# Substitutions in a minibinder against a MerR family regulator

The target was a MerR family transcriptional regulator from Actinomycetes.

Target sequence: MTIGQVAAQFGLPAHVLRHWESVGLLSPARAVADRRRYRHEDLVRVATIVALKRAGMSLPDIGAFLDTLHTPARKEVLRRNREEVTAKLAALQAALELIEAGLKCRHEDIATCPTYQARIEELVAST

Starting binder sequence: GPVSFSDLLSLTKEVVNLIGKGEYKKASALLGILVGWLETYMTKSEKEAGLNFAKREFDKVRKKYKLSDEGKALQKDFLASFRWFIEN

Backbone model:
Amino acid sequence: MTIGQVAAQFGLPAHVLRHWESVGLLSPARAVADRRRYRHEDLVRVATIVALKRAGMSLPDIGAFLDTLHTPARKEVLRRNREEVTAKLAALQAALELIEAGLKCRHEDIATCPTYQARIEELVAST
Amino acid sequence: GPVSFSDLLSLTKEVVNLIGKGEYKKASALLGILVGWLETYMTKSEKEAGLNFAKREFDKVRKKYKLSDEGKALQKDFLASFRWFIEN
């Protein structure tokens, strides 16, 4: 695939893909006329960068993660990332439950909603 | 950081002017640097202000120059880069 096709597929500006290449996160092959050629493994790498960036990882941390995938230490890195992602998921789920409690509340002012306030108090107590 | 918001605005204006003049190779190269600055050094509010500044500079350039299809495509990618880093 060309850089333009990959950009379109992932909803990315082409210059963002070029930037990731320039900092060593991507290394697509060069075809005829020095055109970038993205293979399946390059697409998996792009998808991984996008997903981890959306999960809140910095570009240097994403690079460190990707560099360890080809080493014996990769499973340890994956376990640590699983723990971090699981913690973020739990936090998002708790936030969603708070939103749902607020949406189901019959009070006009959420500050007076007992269900919402109980959820807030649980979150405060768990920190 | 080592790159200021003033540096971002100066580079933005230069890229927009190069697109207007049809110097697309130079514009594309500097846009690559600008993307790196957006990701590395700019806050969300600076990215938003930069996008609004870029839109105003493109309005000026569009009044002075007729953009080719390549110029329009590069403008699109330029503005999309700001939007993507605002969201991500």
């Amino acid at each position: 695939m060309t850089i333009g096709q990959v950009a379109a597929q992932f909803g990315l500006p082409a210059h963002v893909l070029r930037h990731w290449e320039s900092v060593g996160l991507l290394s697509p092959a060069r075809a005829v006329a020095d055109r970038r050629r993205y293979r399946h493994e390059d697409l998996v790498r792009v998808a991984t960068i996008v997903a981890l960036k959306r999960a809140g990882m910095s570009l240097p941390d994403i690079g460190a993660f990707l560099d360890t995938l080809h080493t014996p230490a990769r499973k340890e890195v994956l376990r640590r990332n699983r723990e971090e992602v699981t913690a973020k998921l739990a936090a998002l789920q708790a936030a969603l439950e708070l939103i749902e409690a607020g949406l189901k509340c019959r009070h006009e002012d959420i500050a007076t909603c007992p269900t919402y306030q109980a959820r807030i108090e649980e979150l405060v107590a768990s920190t | 950081g080592p790159v200021s918001f003033s540096d971002l605005l100066s580079l933005t204006k230069e890229v927009v002017n190069l697109i207007g003049k049809g110097e697309y190779k130079k514009a594309s190269a500097l846009l690559g640097i600008l993307v790196g600055w957006l990701e590395t050094y700019m806050t969300k509010s600076e990215k938003e202000a930069g996008l609004n500044f870029a839109k105003r500079e493109f309005d000026k350039v569009r009044k002075k120059y007729k953009l080719s299809d390549e110029g329009k495509a590069l403008q699109k990618d330029f503005l999309a880069s700001f939007r993507w880093f605002i969201e991500n």

Every structure described here, and every gain, loss or lack of change in binding, was computed rather than measured.

## 1. S81G and N88Q

Binder S81, in helix 4, lay against target P13, while the loop residue N88 hydrogen-bonded to target K53 and R54. Together, S81G and N88Q were predicted to diminish binding sharply. No reliable complex emerged. Glycine may have loosened the helix, although the two effects could not be separated.

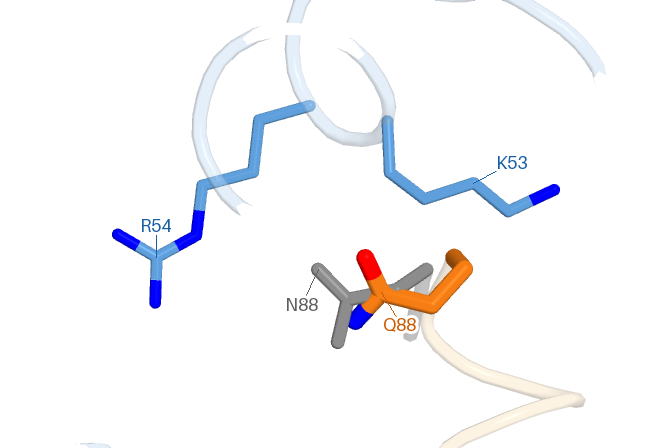
N88Q beside target K53 and R54, with the old side chain gray, the new one orange and target residues blue. These views use one predicted model apiece and draw its polar contacts as dashes; a bond that most other predictions lack is treated as absent in the text.

## 2. L31Y and N88G

L31Y enlarged a helix 2 residue touching target H15, and N88G removed the side chain bonded to target R54. Predicted binding fell far below that of the starting design. The binder could not be placed with confidence, perhaps because tyrosine crowded H15 or the R54 bond was lost.

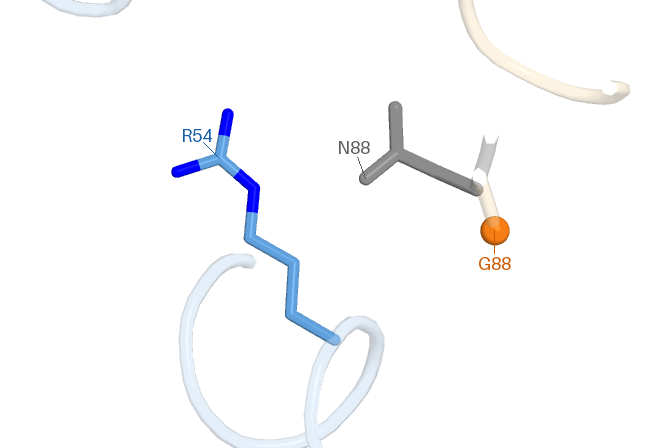
N88G beside target R54.

## 3. K26E

K26E reversed the charge of a helix 2 residue that had no consistent contact with the target. It was predicted to boost binding, and this design became the current lead. E26 made no lasting contact either, so the contacts did not explain the gain.

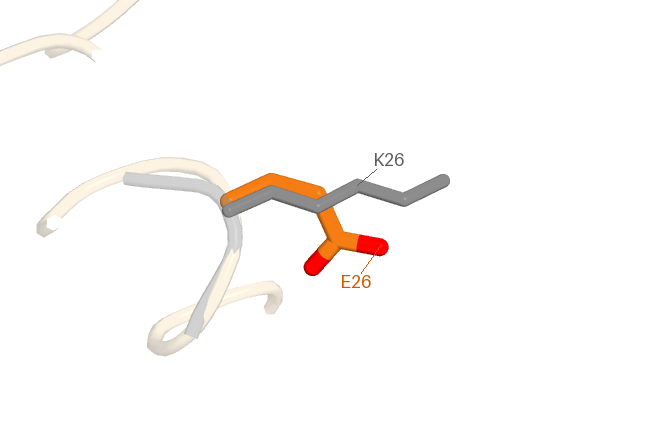
K26E, with no target residue near enough to be drawn.

## 4. L31M and E39K

L31M altered a neighbor of target H15, while E39K replaced a helix 2 glutamate that formed a salt bridge with target K53, hydrogen-bonded to H19 and touched L59. The pair was predicted to diminish binding greatly. No dependable binding mode remained, plausibly because the new lysine repelled K53.

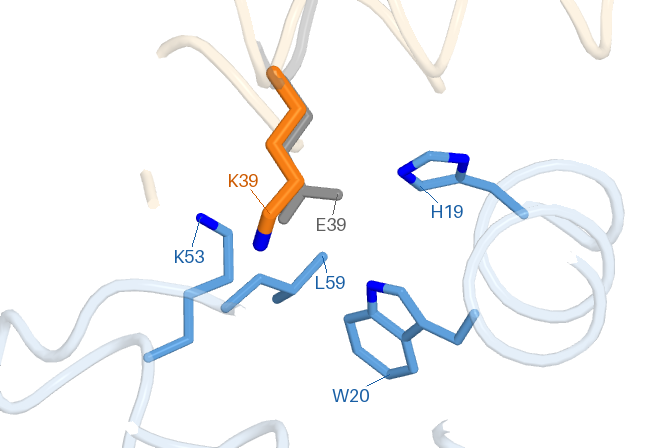
E39K laid onto the earlier design's pose, near target H19, W20, K53 and L59.

## 5. E39D and D77S

E39D shortened the partner of target K53. D77S replaced a helix 4 aspartate that touched target P13 and A14 and hydrogen-bonded to the A14 and H15 backbone and the H15 side chain. Modelled binding dropped steeply. The binder's placement became uncertain, suggesting a need for reach at position 39, a carboxylate at 77, or both.

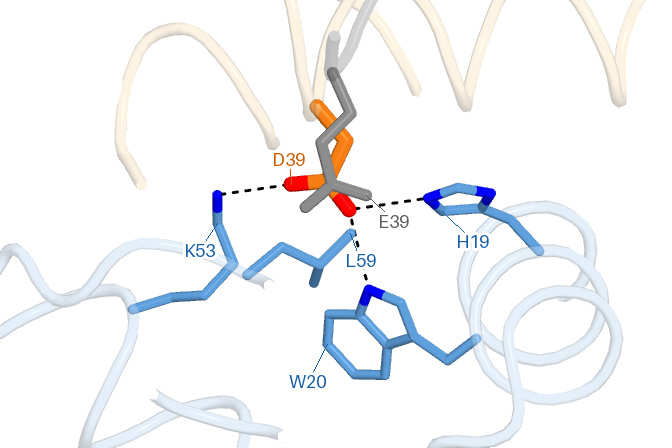
E39D near target H19, W20, K53 and L59.

## 6. S28D

S28D replaced a helix 2 serine that hydrogen-bonded to target H15 and R18. Predicted binding was essentially unchanged, and the current lead was retained. D28 preserved the H15 bonds and formed a salt bridge with R18, whose benefit may have been offset by the cost of stripping water from the charges.

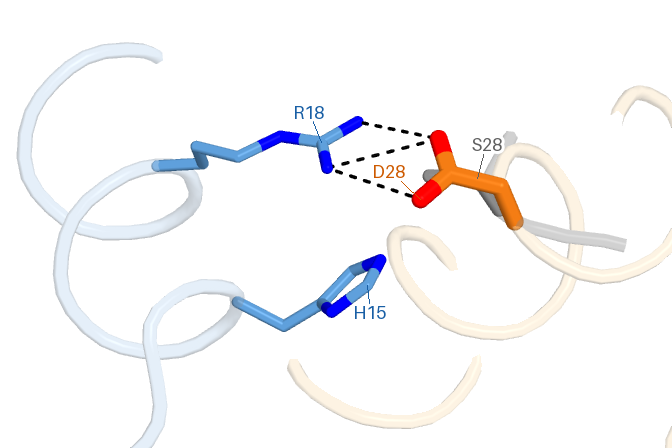
S28D with target H15 and R18.

## 7. A80V and W84F

In helix 4, A80V enlarged a residue resting on target P13, and W84F shrank the ring covering target L12, P13, V16 and W20. These substitutions were predicted to diminish binding severely. No trustworthy complex resulted. Phenylalanine may have underfilled this nonpolar patch, or valine may have crowded P13.

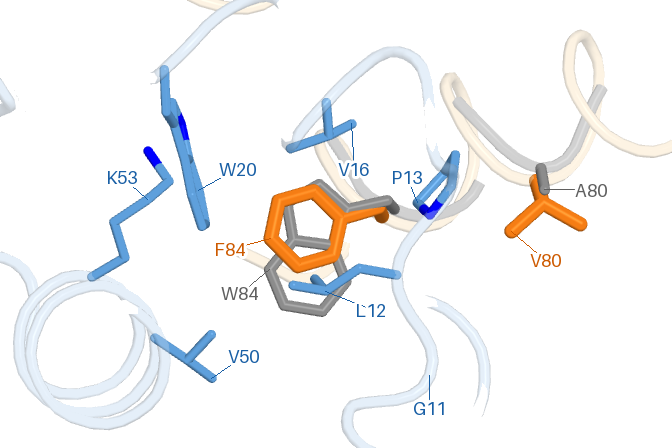
W84F and A80V with target residues including L12, P13, V16 and W20.

## 8. L31A and F85Y

L31A trimmed the leucine beside target H15, and F85Y added a hydroxyl to a helix 4 ring contacting target V16 and K53. The computed loss of binding was large. A31 still touched H15, while Y85 kept V16, left K53 and hydrogen-bonded to target W20. Thinner coverage of H15 or burial of the hydroxyl could have outweighed that bond.

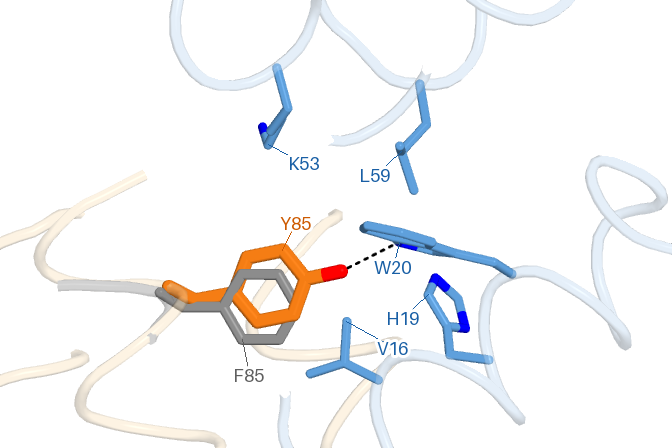
F85Y among target V16, H19, W20, K53 and L59.

## 9. S28D and G32L

S28D, at the serine bonded to target H15 and R18, was now combined with G32L, at a helix 2 glycine that only grazed H15. The design was predicted to boost binding and became the current lead. D28 again paired with R18, L32 nestled against target H15, R18 and H19, and binder E39 gained a hydrogen bond to target W20. Because S28D alone had been neutral, leucine probably supplied the gain by filling vacant space and perhaps steadying the helix.

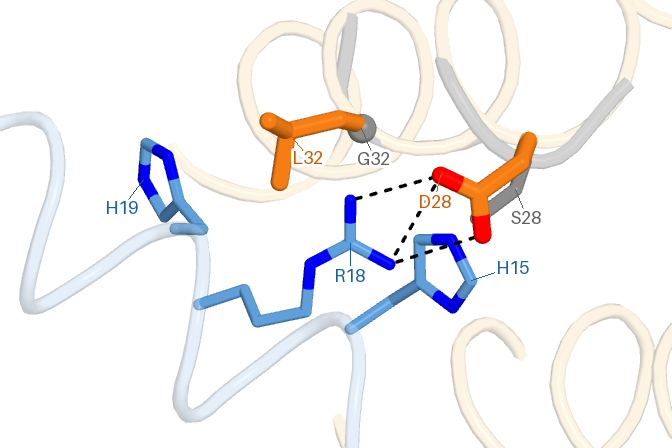
S28D and G32L with target H15, R18 and H19.

## 10. D28R

D28R reversed the charge of the aspartate bonded to target H15 and R18. This single substitution was predicted to diminish binding drastically. The complex lost its defined arrangement, most likely because a bulky cation faced R18 where serine and aspartate had both been tolerated.

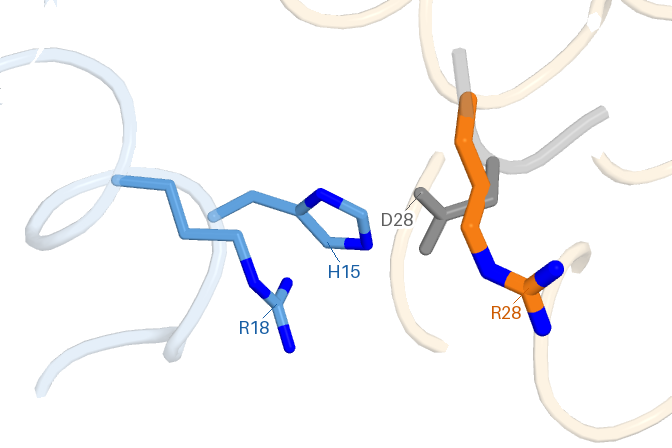
D28R with target H15 and R18.

## 11. L32I and D77Q

L32I reshaped the side chain lying on target H15, R18 and H19, while D77Q neutralized the aspartate engaging target P13, A14 and H15. Predicted binding declined. I32 no longer reached H19, and Q77 kept the A14 backbone bond but touched H15 without bonding. Binder D28 also lost its backbone bond to H15, and binder S81 left P13. Either altered branching or lost charge could have loosened the fit.

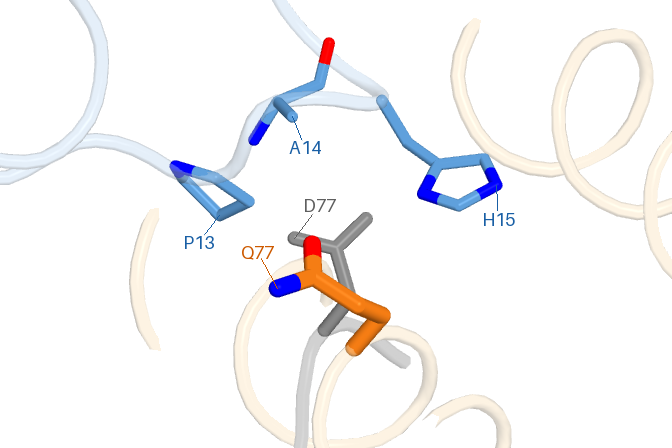
D77Q beside target P13, A14 and H15.

## 12. D77S and F85V

D77S removed the carboxylate bonded to target A14 and H15, and F85V shrank the residue against target V16 and K53. Together they were predicted to diminish binding. S77 retained only hydrogen bonding to H15, and V85 scarcely reached V16. Binder D28, V35 and E39 also lost contacts with target H15 or H19, suggesting that smaller residues on helix 4 unsettled helix 2.

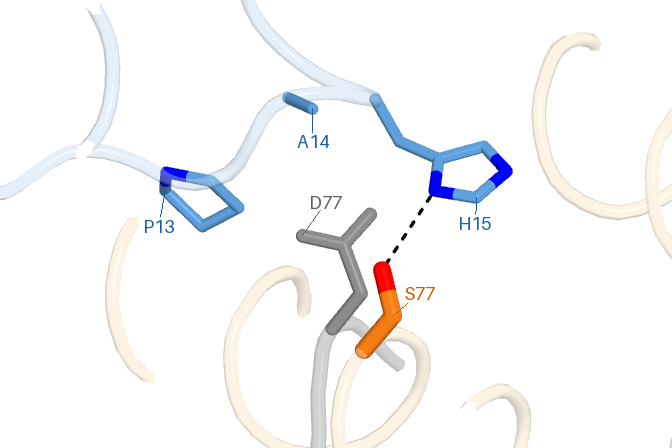
D77S beside target P13, A14 and H15.

## 13. L31E

L31E placed an acid where leucine had rested against target H15. Binding was predicted to be greatly diminished. E31 touched H15 and hydrogen-bonded to it, but binder D77 lost its bond to the H15 backbone and its packing against target P13 and H15. The new carboxylate may have repelled D77, trading a valuable interaction for a poorer one.

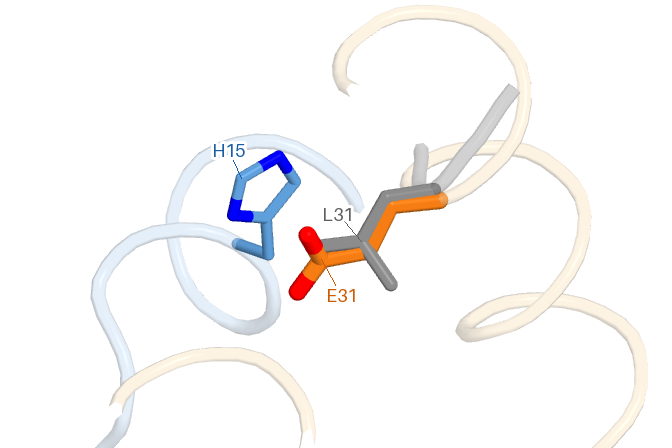
L31E beside target H15.

## 14. V35P and S81K

V35P replaced a helix 2 valine contacting target H15, V16 and H19, and S81K lengthened the residue next to target P13. A large drop in predicted binding followed. No credible placement was found. Proline, lacking a backbone NH, probably disrupted the helix, and lysine may have been too large.

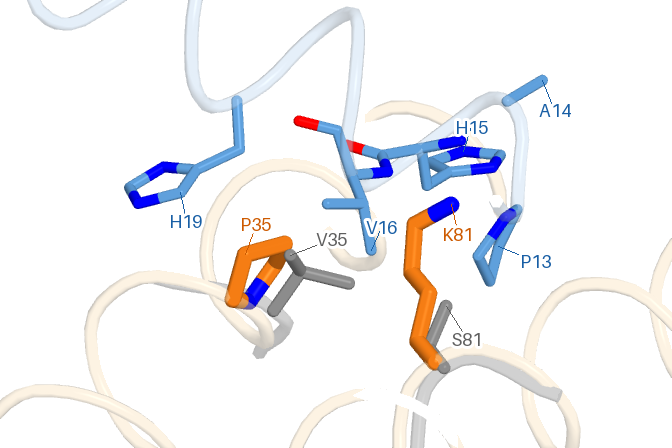
V35P and S81K laid onto the earlier design's pose, near target P13, H15, V16 and H19.

## 15. D77E and F85L

D77E lengthened the acid engaging target P13, A14 and H15, while F85L replaced the ring against target V16 and K53. The pair was predicted to boost binding and was carried into the current lead. E77 preserved the hydrogen bonds but no longer packed against A14, and L85 touched only V16. Binder E39 exchanged its hydrogen bond to target H19 for packing and lost packing against K53. Leucine may have fitted V16 better, but the contacts offered no clear explanation.

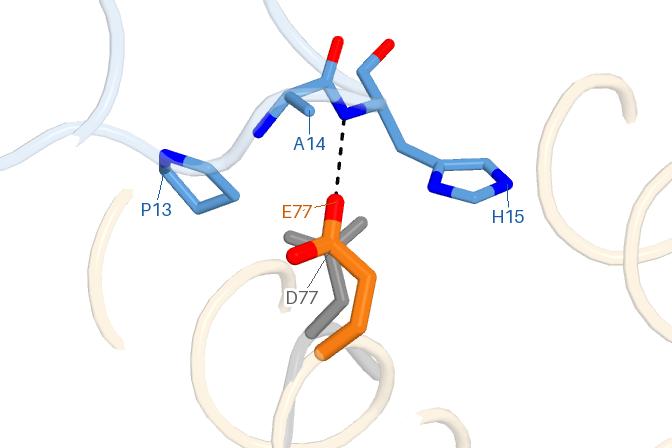
D77E beside target P13, A14 and H15.

## 16. E77D and F78M

E77D shortened the acid bonded to target A14 and H15, and F78M changed a helix 4 residue with no persistent target contact. Predicted binding held roughly level, so the current lead stood. D77 regained packing against A14, binder W84 reached target V50, and binder D28 lost a hydrogen bond to H15. Either acid therefore seemed adequate, hinting that F85L drove the preceding gain, although F78M clouded the comparison.

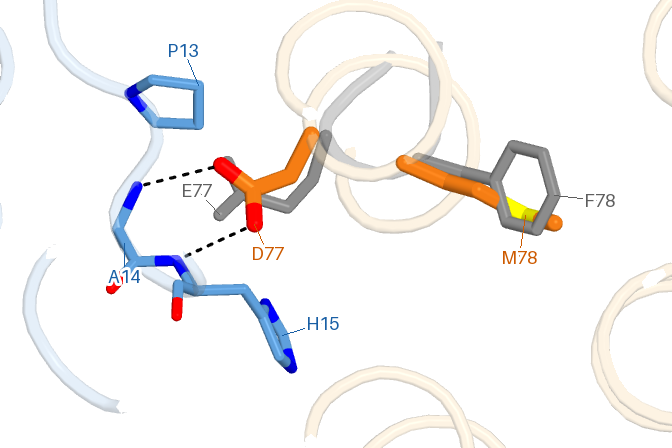
E77D and F78M with target P13, A14 and H15.

## 17. E39P and A80P

E39P replaced the glutamate that paired with target K53 and touched H19 and L59, while A80P replaced an alanine just brushing target P13. The design was predicted to diminish binding heavily. No reliable complex was obtained, consistent with prolines distorting both helices and with removal of the salt bridge.

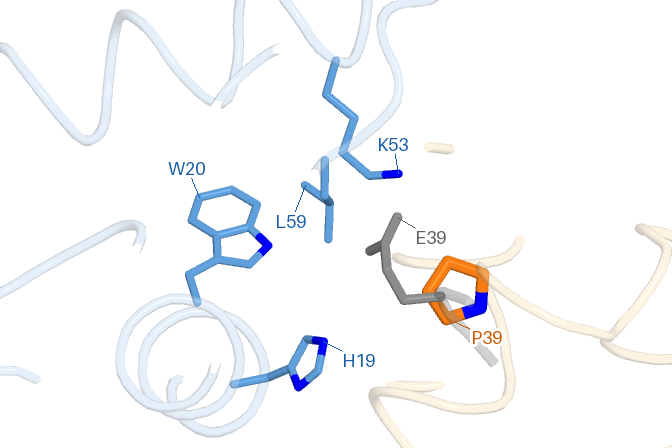
E39P near target H19, W20, K53 and L59.

## The best design and the target's preferences

Design 15 was the best overall. It carried K26E, S28D, G32L, D77E and F85L, and was predicted to bind far better than the starting design, with a confidently modelled interface.

Final binder sequence: GPVSFSDLLSLTKEVVNLIGKGEYKEADALLLILVGWLETYMTKSEKEAGLNFAKREFDKVRKKYKLSDEGKALQKEFLASFRWLIEN

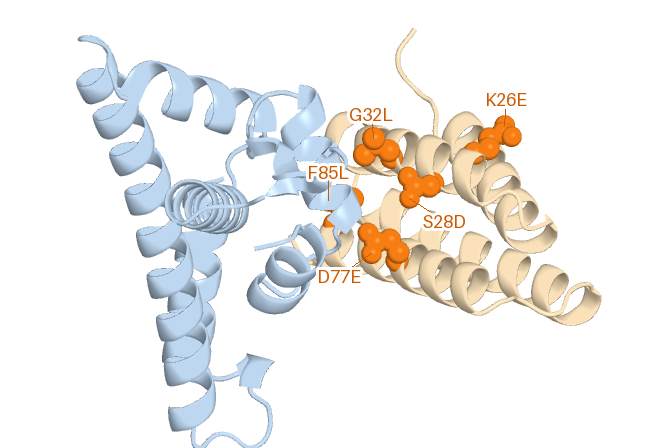
The final complex, with the target pale blue, the binder pale orange and side chains that differ from the start as orange spheres.

The predictions favored a binder that surrounded target H15 with helices 2 and 4. On helix 2, nonpolar L31, L32 and V35 covered H15, with the latter two also reaching target H19. They were flanked by aspartate or serine at 28, facing target R18, and glutamate at 39, facing target K53. Glutamate at 26 helped without steady contact.

On helix 4, the favored designs had an acid at 77 for the target's A14 and H15 backbone, small residues at 80 and 81 near target P13, tryptophan at 84 over the nonpolar patch, and leucine at 85 against target V16. Binder N88 added hydrogen bonds to target K53 and R54.

The predictions argued most directly against arginine at 28 and glutamate at 31. Evidence from paired substitutions, and therefore less certain, also disfavored prolines in these helices, a shortened or positive side chain at 39, a neutral residue at 77, a smaller ring at 84, and valine or tyrosine at 85.